# Fitting a nanobody to a bacterial tRNA methyltransferase

A lysine juts from a helix of this bacterial tRNA methyltransferase, offering a partner both a greasy stalk and a positively charged tip. Beside it lie an acidic loop and strands bearing leucines.

The target sequence: MSTNIDLRGVSCPTNFVKAKLALEDIETGEIARILLDDGEPVKNVPRSLKAEGHKLLGLKQAEEGHYVLELEKGAE

The starting nanobody, our binder: QLQLVESGGGLVQAGGSMRLSCAASGSDFVYYTGWHRQAPGKQRELVAAILGRATDYDDSVKGRFTISRDNTKNTVYLQMNSLKVEDTAVYYCARALFAGDEPDYWGQGTQVTVSS

Structure prediction before any mutation:
């Protein structure tokens, strides 16, 4: 099961806080797809989420120019 | 099947310029990609890296080196200006899945030698 979390238009660090809160609502081992703007969000949010214990699976750029981070929810 | 193909390098006089290229193939994923360098007797250190438009530079090269990416060619460039003898090193293209990760793929390295 995967969950989409749209953080486009949200700057750091608020985007990370929103990602953290959204990920609390899914179970360990579930896949989340997180939409991020270019620039600081795409560099910093994945790094911060990895530090929280999530397993980052990859990053792709959509045709619209934003980025999609795929991760596996880790233990809290 | 990711491959990192480096080009550039060689001998240059102090104050000169040089451009390194790193072409990647085989993946749709976006990577934190850049250069590390290793001088004789020293540890390999990050020089510059790029992910999207976000860049990171070692303090010793800020203002002199510029990293950039050509999305149409999956190629990352390092423009090195105002070169100093202490920039002499083997330069390695490397990628990581995300910023702050250990690189999971390295190029073969290219020697950059800056003479006075």

Numbering runs sequentially along each chain, without an antibody scheme. All structures and effects on binding here are a prediction model's presumably reasonable guesses, and none is measured.

That lysine, target Lys43, starts out touching Ala54 and Asp56 in the binder's CDR2 loop and Ala99 in its CDR3 loop. The CDR1 loop lies along the target's strands.

## The CDR2 and CDR3 contacts

What happens if we make R53S/D56S/D101R? The set is predicted to be very harmful, and the model cannot place the binder reliably. Binder Asp56 and Asp101 originally form salt bridges with target Lys43 and Lys50. Removing both acids and putting an arginine near a lysine plausibly spoils the charge match, though this design cannot separate the three mutations.

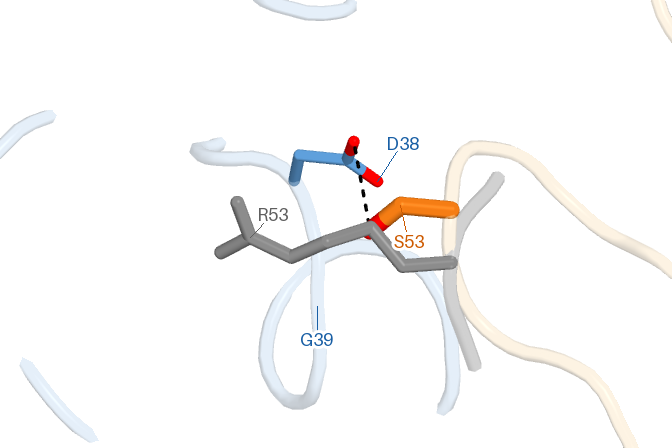
R53S beside target Asp38 and Gly39, with the old side chain gray, the new one orange and target residues blue. Here and below, any dashes link polar atoms that lie close in one sampled model; the text follows the consensus of the predictions, so the two can differ.

How about F98T/A99L/D101G, all in CDR3? This design is less likely to bind than the start, by the model, and its position is uncertain. Binder Phe98 normally covers a hydrophobic patch including target Pro46, Leu56, Leu59 and Leu69. Threonine may be too small for that job, but the bulkier residue 99 or the missing acid could also matter.

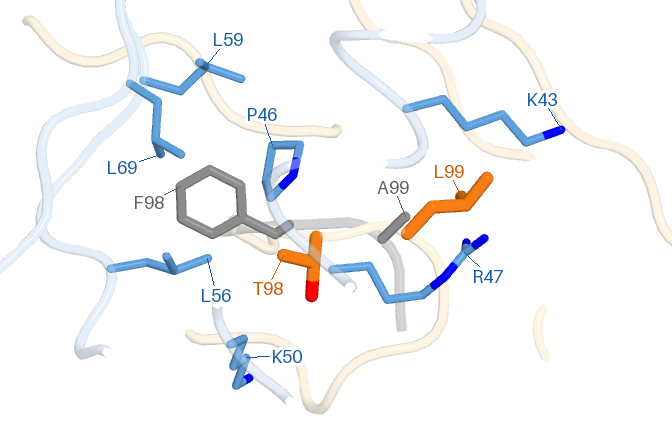
F98T and A99L near target Lys43, Pro46, Leu56, Leu59 and Leu69.

Does the small mutation G52S matter? It is computed to be strongly unfavorable. Binder Gly52 in CDR2 only grazes target Asp38 and Tyr67, yet serine leaves no dependable complex. Perhaps there is no room for a side chain, or the loop needs a backbone shape that glycine adopts most easily.

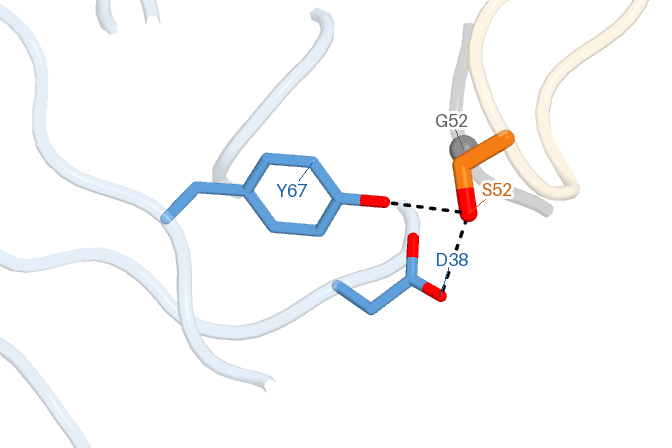
G52S next to target Asp38 and Tyr67.

And R53S alone? It is predicted to be harmless but no improvement, so the start remains the best design so far. Binder residue 53 keeps its backbone hydrogen bond to target Asp38, while serine replaces arginine's packing with another hydrogen bond. That points suspicion in the first design toward the aspartate mutations.

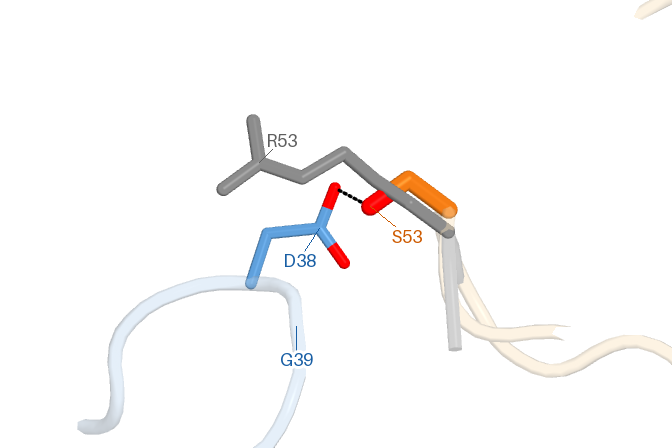
R53S with target Asp38 and Gly39.

## CDR1 and its neighboring loops

What do you expect from D28S/L51V? The pair is predicted to be helpful and gives the best design so far. In CDR1, residue 28 only brushes target Lys60 before and after. In CDR2, Leu51 rests on target Leu59, whereas the shorter, branched valine meets target Lys43, perhaps suiting its hydrocarbon stalk. Both mutations carry forward, their separate shares unknown.

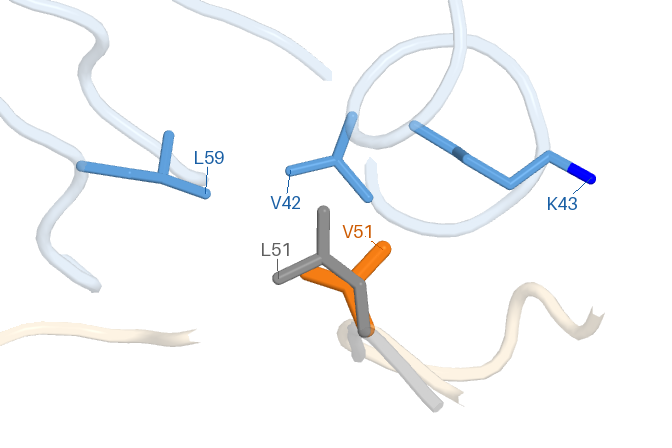
L51V among target Val42, Lys43 and Leu59.

Suppose we add V30N/R53Y/A99I: what follows? By the model, the nanobody is far less likely to bind, and it has no settled placement. Binder Val30 in CDR1 pairs its backbone with target Leu59 and nestles against that residue and target Lys60, Gln61 and Tyr67. Polar asparagine may suit this niche poorly, although the tyrosine and isoleucine could contribute.

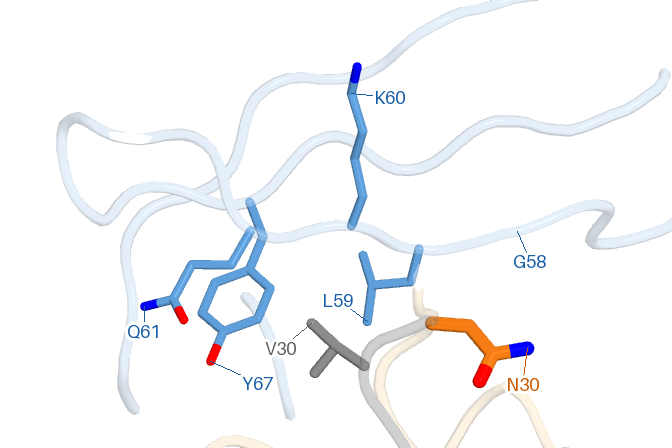
V30N beside target Leu59, Lys60, Gln61 and Tyr67.

How does CDR2 respond to A54Y? The mutation is predicted to be very harmful. Binder Ala54 fits its methyl group against target Gly39 and Lys43, where loop meets helix. With tyrosine the model finds no convincing arrangement, probably because a rigid ring needs more space than this corner offers.

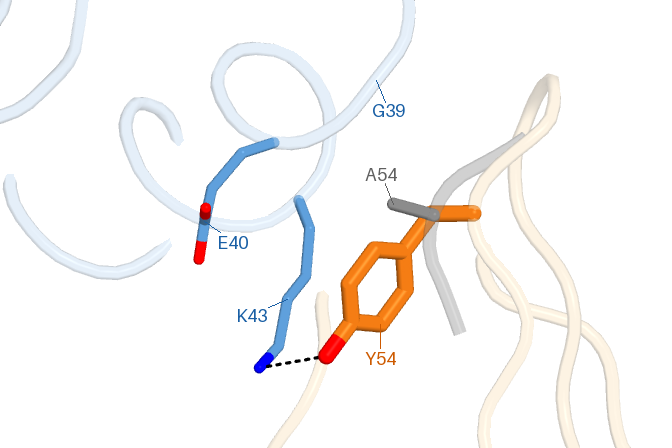
A54Y against target Gly39, Glu40 and Lys43.

What does R53S do now that the binder has Ser28 and Val51? It is computed to be neutral again and is not kept. Arginine's packing against target Asp38 and Gly39 gives way to an added hydrogen bond with Asp38. The backbone bond survives, which may explain the tolerance.

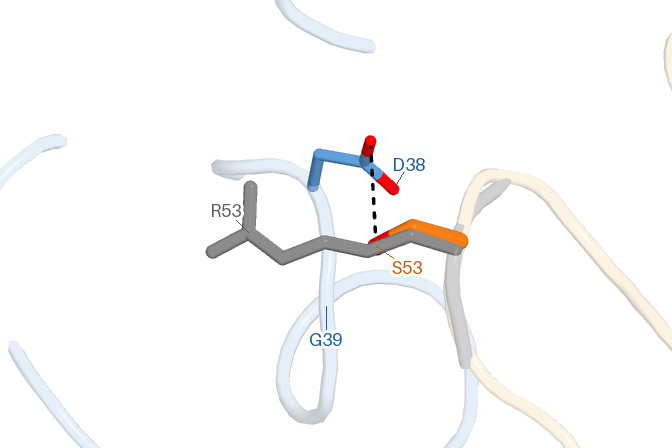
R53S at the target's Asp38 and Gly39.

What if V51L puts the leucine back? The reversal is computed to be unfavorable. Binder residue 51 leaves target Lys43 and returns to target Leu59. Because binder Ser28 stays, this comparison isolates a predicted benefit of valine, whose shape apparently fits better despite similar chemistry.

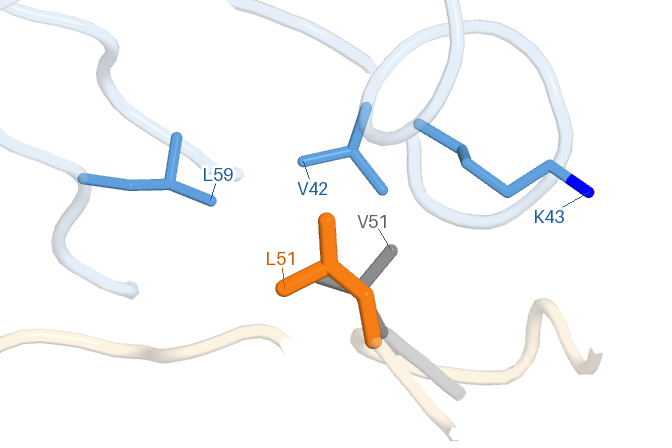
V51L with target Val42, Lys43 and Leu59.

Where does G52P/F98M take us? It is predicted to be severely harmful, leaving no trustworthy complex. Proline restricts the CDR2 backbone, while methionine removes the CDR3 ring that lies on target Pro46, Leu56, Gly58 and Leu69. The earlier G52S result makes the lost glycine a suspect without clearing methionine.

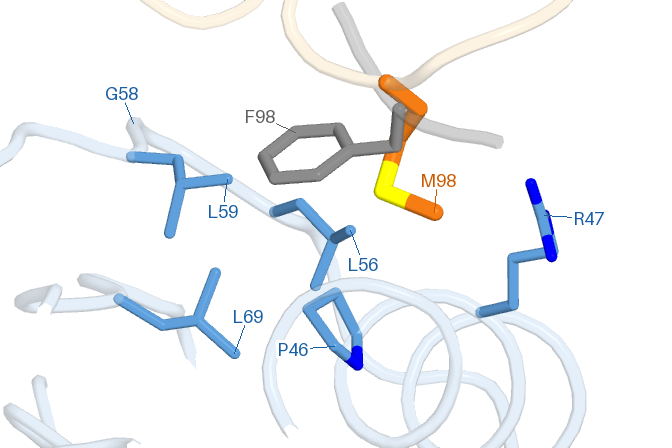
F98M near target Pro46, Leu56, Gly58 and Leu69.

How would you rank F29S/V51L/R53S? The model finds it less likely to bind than the best design so far. Binder Phe29 leans on target Lys60, but serine only skims Lys60 and its neighbor Leu59. Binder Leu51 again swaps target Lys43 for Leu59, and Ser53 hydrogen-bonds to target Asp38. Since V51L alone is unfavorable in the model, we cannot assign a cost to F29S.

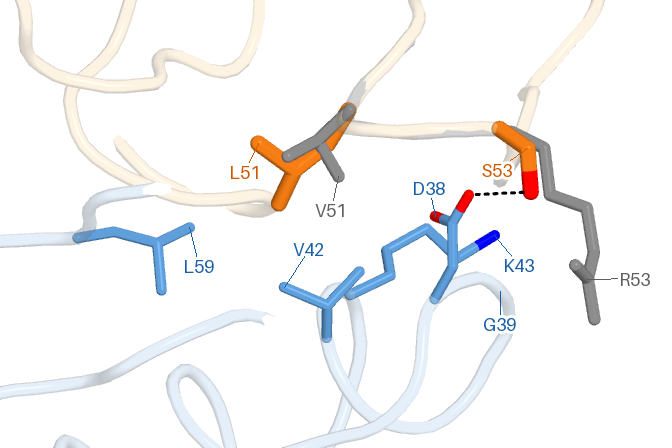
V51L and R53S with target Asp38, Gly39, Lys43 and Leu59.

## Along the target's helix and strands

What comes of D56E, which keeps the charge? It is predicted to be harmful. Binder Asp56 both touches target Lys43 and forms a salt bridge with it, whereas glutamate, one carbon longer, pairs with target Arg47. Where the charge sits seems to matter, and one salt bridge need not replace another.

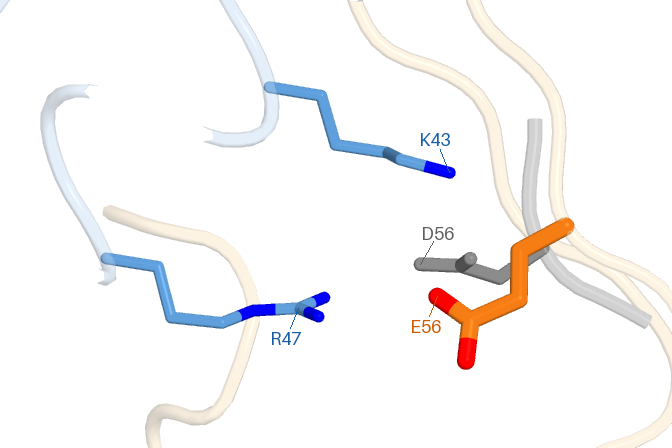
D56E with target Lys43 and Arg47.

What about V30D/A54Y/D56Q? This combination is computed to be highly unfavorable, and the binder's placement becomes unclear. It brings a charge to the niche by target Leu59 and Tyr67 and removes the acid facing target Lys43. A54Y alone has a large predicted cost, so we learn little about the other two.

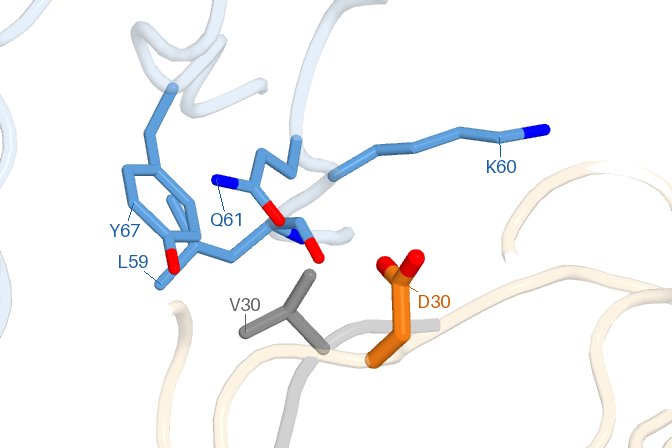
V30D near target Leu59, Lys60, Gln61 and Tyr67.

How does V30K/G52K/D101F fare? It is much less likely to bind, by the model, with no reliable structure to inspect. Long, positive side chains replace the binder's valine and glycine near target Tyr67, and phenylalanine cannot keep the salt bridge to target Lys50. Crowding and mismatched charge are both plausible causes.

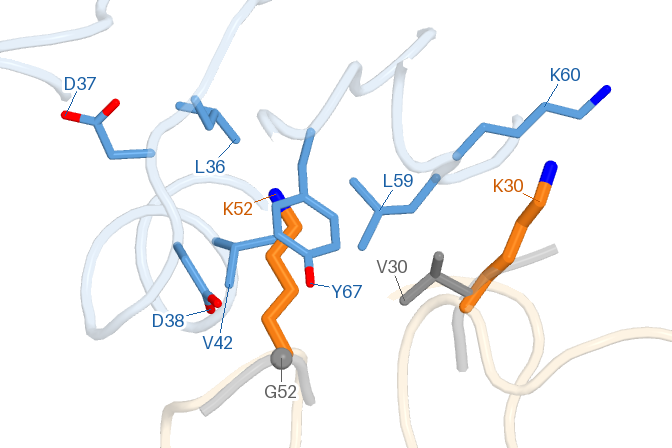
V30K and G52K, laid onto the earlier design's pose, near target Asp38, Leu59, Lys60 and Tyr67.

What if D56I makes that CDR2 position hydrophobic? The mutation is predicted to be very harmful, and the model loses confidence in the complex. Isoleucine could in principle touch the stalk of target Lys43, but it cannot pair with the tip as aspartate does. Glutamate's milder penalty suggests that negative charge matters here, with the shorter reach preferred.

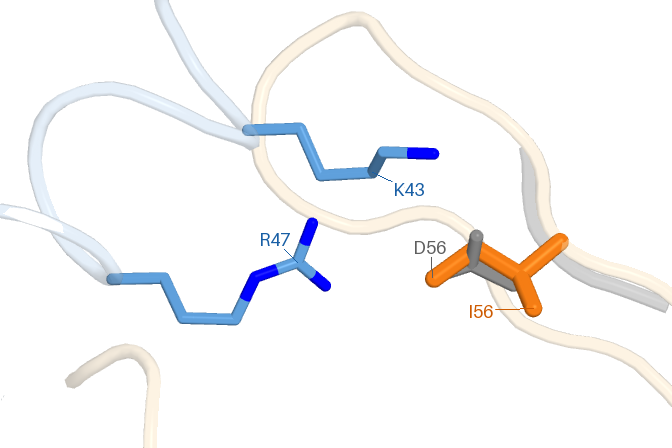
D56I, laid onto the earlier design's pose, beside target Lys43 and Arg47.

## The tip of CDR2

What does R53N change? It is computed to be neutral, so arginine stays. Asparagine preserves the backbone hydrogen bond and packing with target Asp38 and adds another hydrogen bond, while binder Arg69 gains a salt bridge to the same aspartate. Extra contacts need not improve a prediction, perhaps because polar groups give up water to make them.

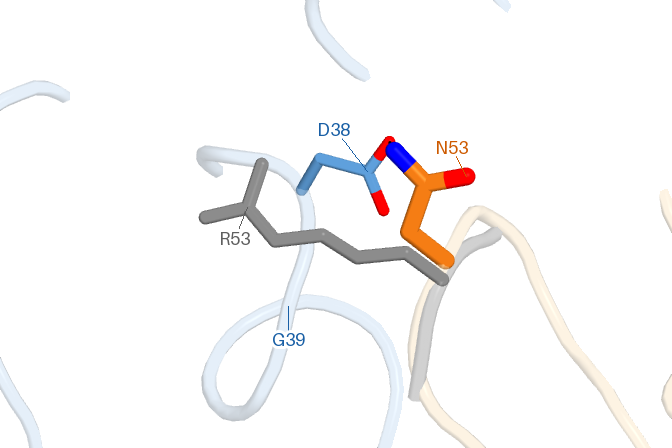
R53N beside target Asp38 and Gly39.

And A54M, with its flexible side chain? By the model, this design is less likely to bind. Methionine keeps alanine's contacts with target Gly39 and Lys43 and also reaches target Glu40. Binder Ala99 gains packing against that lysine, but binder Asp56 loses it. Flexibility may explain why methionine costs less than tyrosine in a corner that seems to prefer small residues.

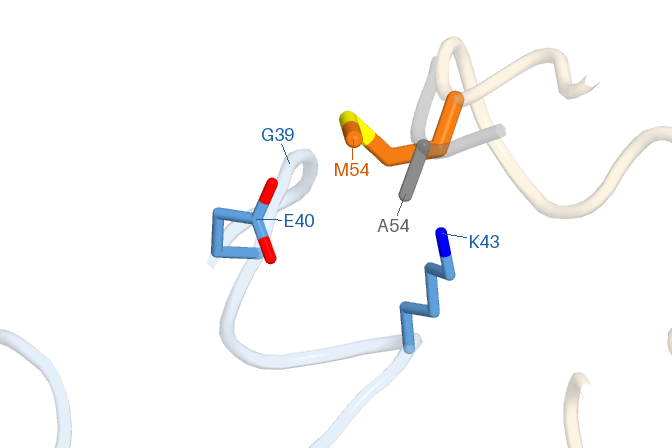
A54M against target Gly39, Glu40 and Lys43.

## CDR3 and CDR1 over the strands

What does one added hydroxyl, F98Y, do? It is computed to be favorable, and this becomes the best design so far. The binder's ring keeps target Leu56 but trades target Pro46, Gly58 and Leu69 for Arg47 and Lys50. Binder Leu97 now touches target Leu56, while binder Asp101 loses its salt bridge to target Lys50. A ring with a polar tip may suit this border between greasy and charged surfaces.

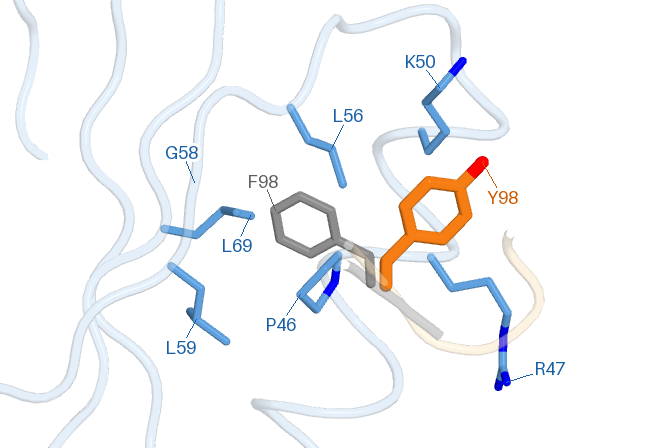
F98Y among target Pro46, Arg47, Lys50, Leu56, Gly58 and Leu69.

With Tyr98 in the binder, what do you make of S28I/F29L/R53S? The set is predicted to be helpful and is kept. Binder Ile28 has no consistent target contact, residue 29 shifts from target Lys60 to Gln61, and Ser53 exchanges arginine's packing and salt bridge with target Asp38 for a hydrogen bond.

The effects spread. Binder Tyr32 meets target Lys43, and binder Tyr98 leaves target Arg47 for Pro46 and a hydrogen bond to the target's Gly58 backbone. Binder Val30 loses its backbone bond to target Leu59, and binder Leu97 loses its contact with target Leu56. The gain may reflect this general resettling, and no single mutation can claim it.

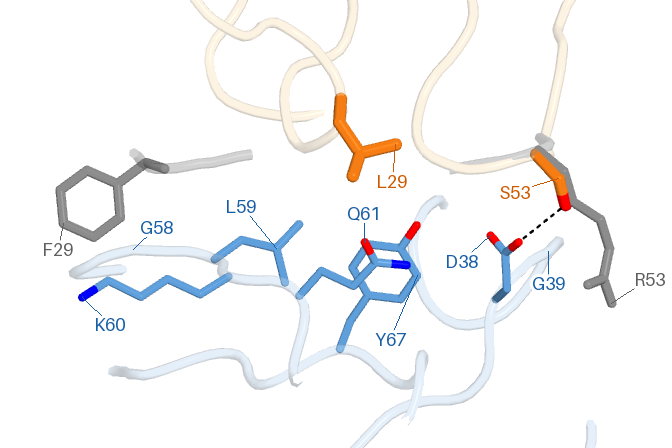
R53S and F29L with target Asp38, Gly39, Lys60 and Gln61.

## The whole interface

The best design overall carries D28I/F29L/L51V/R53S/F98Y relative to the start. By the model it is far more likely to bind, with a confidently predicted interface in which binder Asp101 again pairs with target Lys50.

Its sequence: QLQLVESGGGLVQAGGSMRLSCAASGSILVYYTGWHRQAPGKQRELVAAIVGSATDYDDSVKGRFTISRDNTKNTVYLQMNSLKVEDTAVYYCARALYAGDEPDYWGQGTQVTVSS

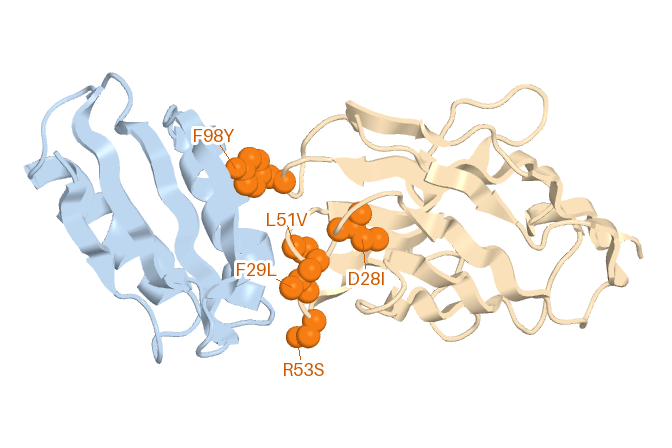
The final complex, with the target pale blue, the binder pale orange and side chains that differ from the start as orange spheres.

So what does this target want? Around target Lys43, the predictions favor a compact CDR2: valine at 51, glycine at 52, alanine at 54 and aspartate at 56 to meet the charge. Binder position 53 holds target Asp38 through a backbone hydrogen bond and accepts arginine, serine or asparagine.

Toward the strands, they favor an aromatic residue at binder position 98, preferably tyrosine, against target Pro46 and Leu56. They also support a small hydrophobic residue at binder position 30 and an acid at 101, although that evidence, like the case for binder Ile28 and Leu29, comes only from combined mutations.

The changes to avoid in the binder, by these predictions, are leucine at 51, replacing the glycine at 52, adding bulk at 54, and lengthening or removing the acid at 56.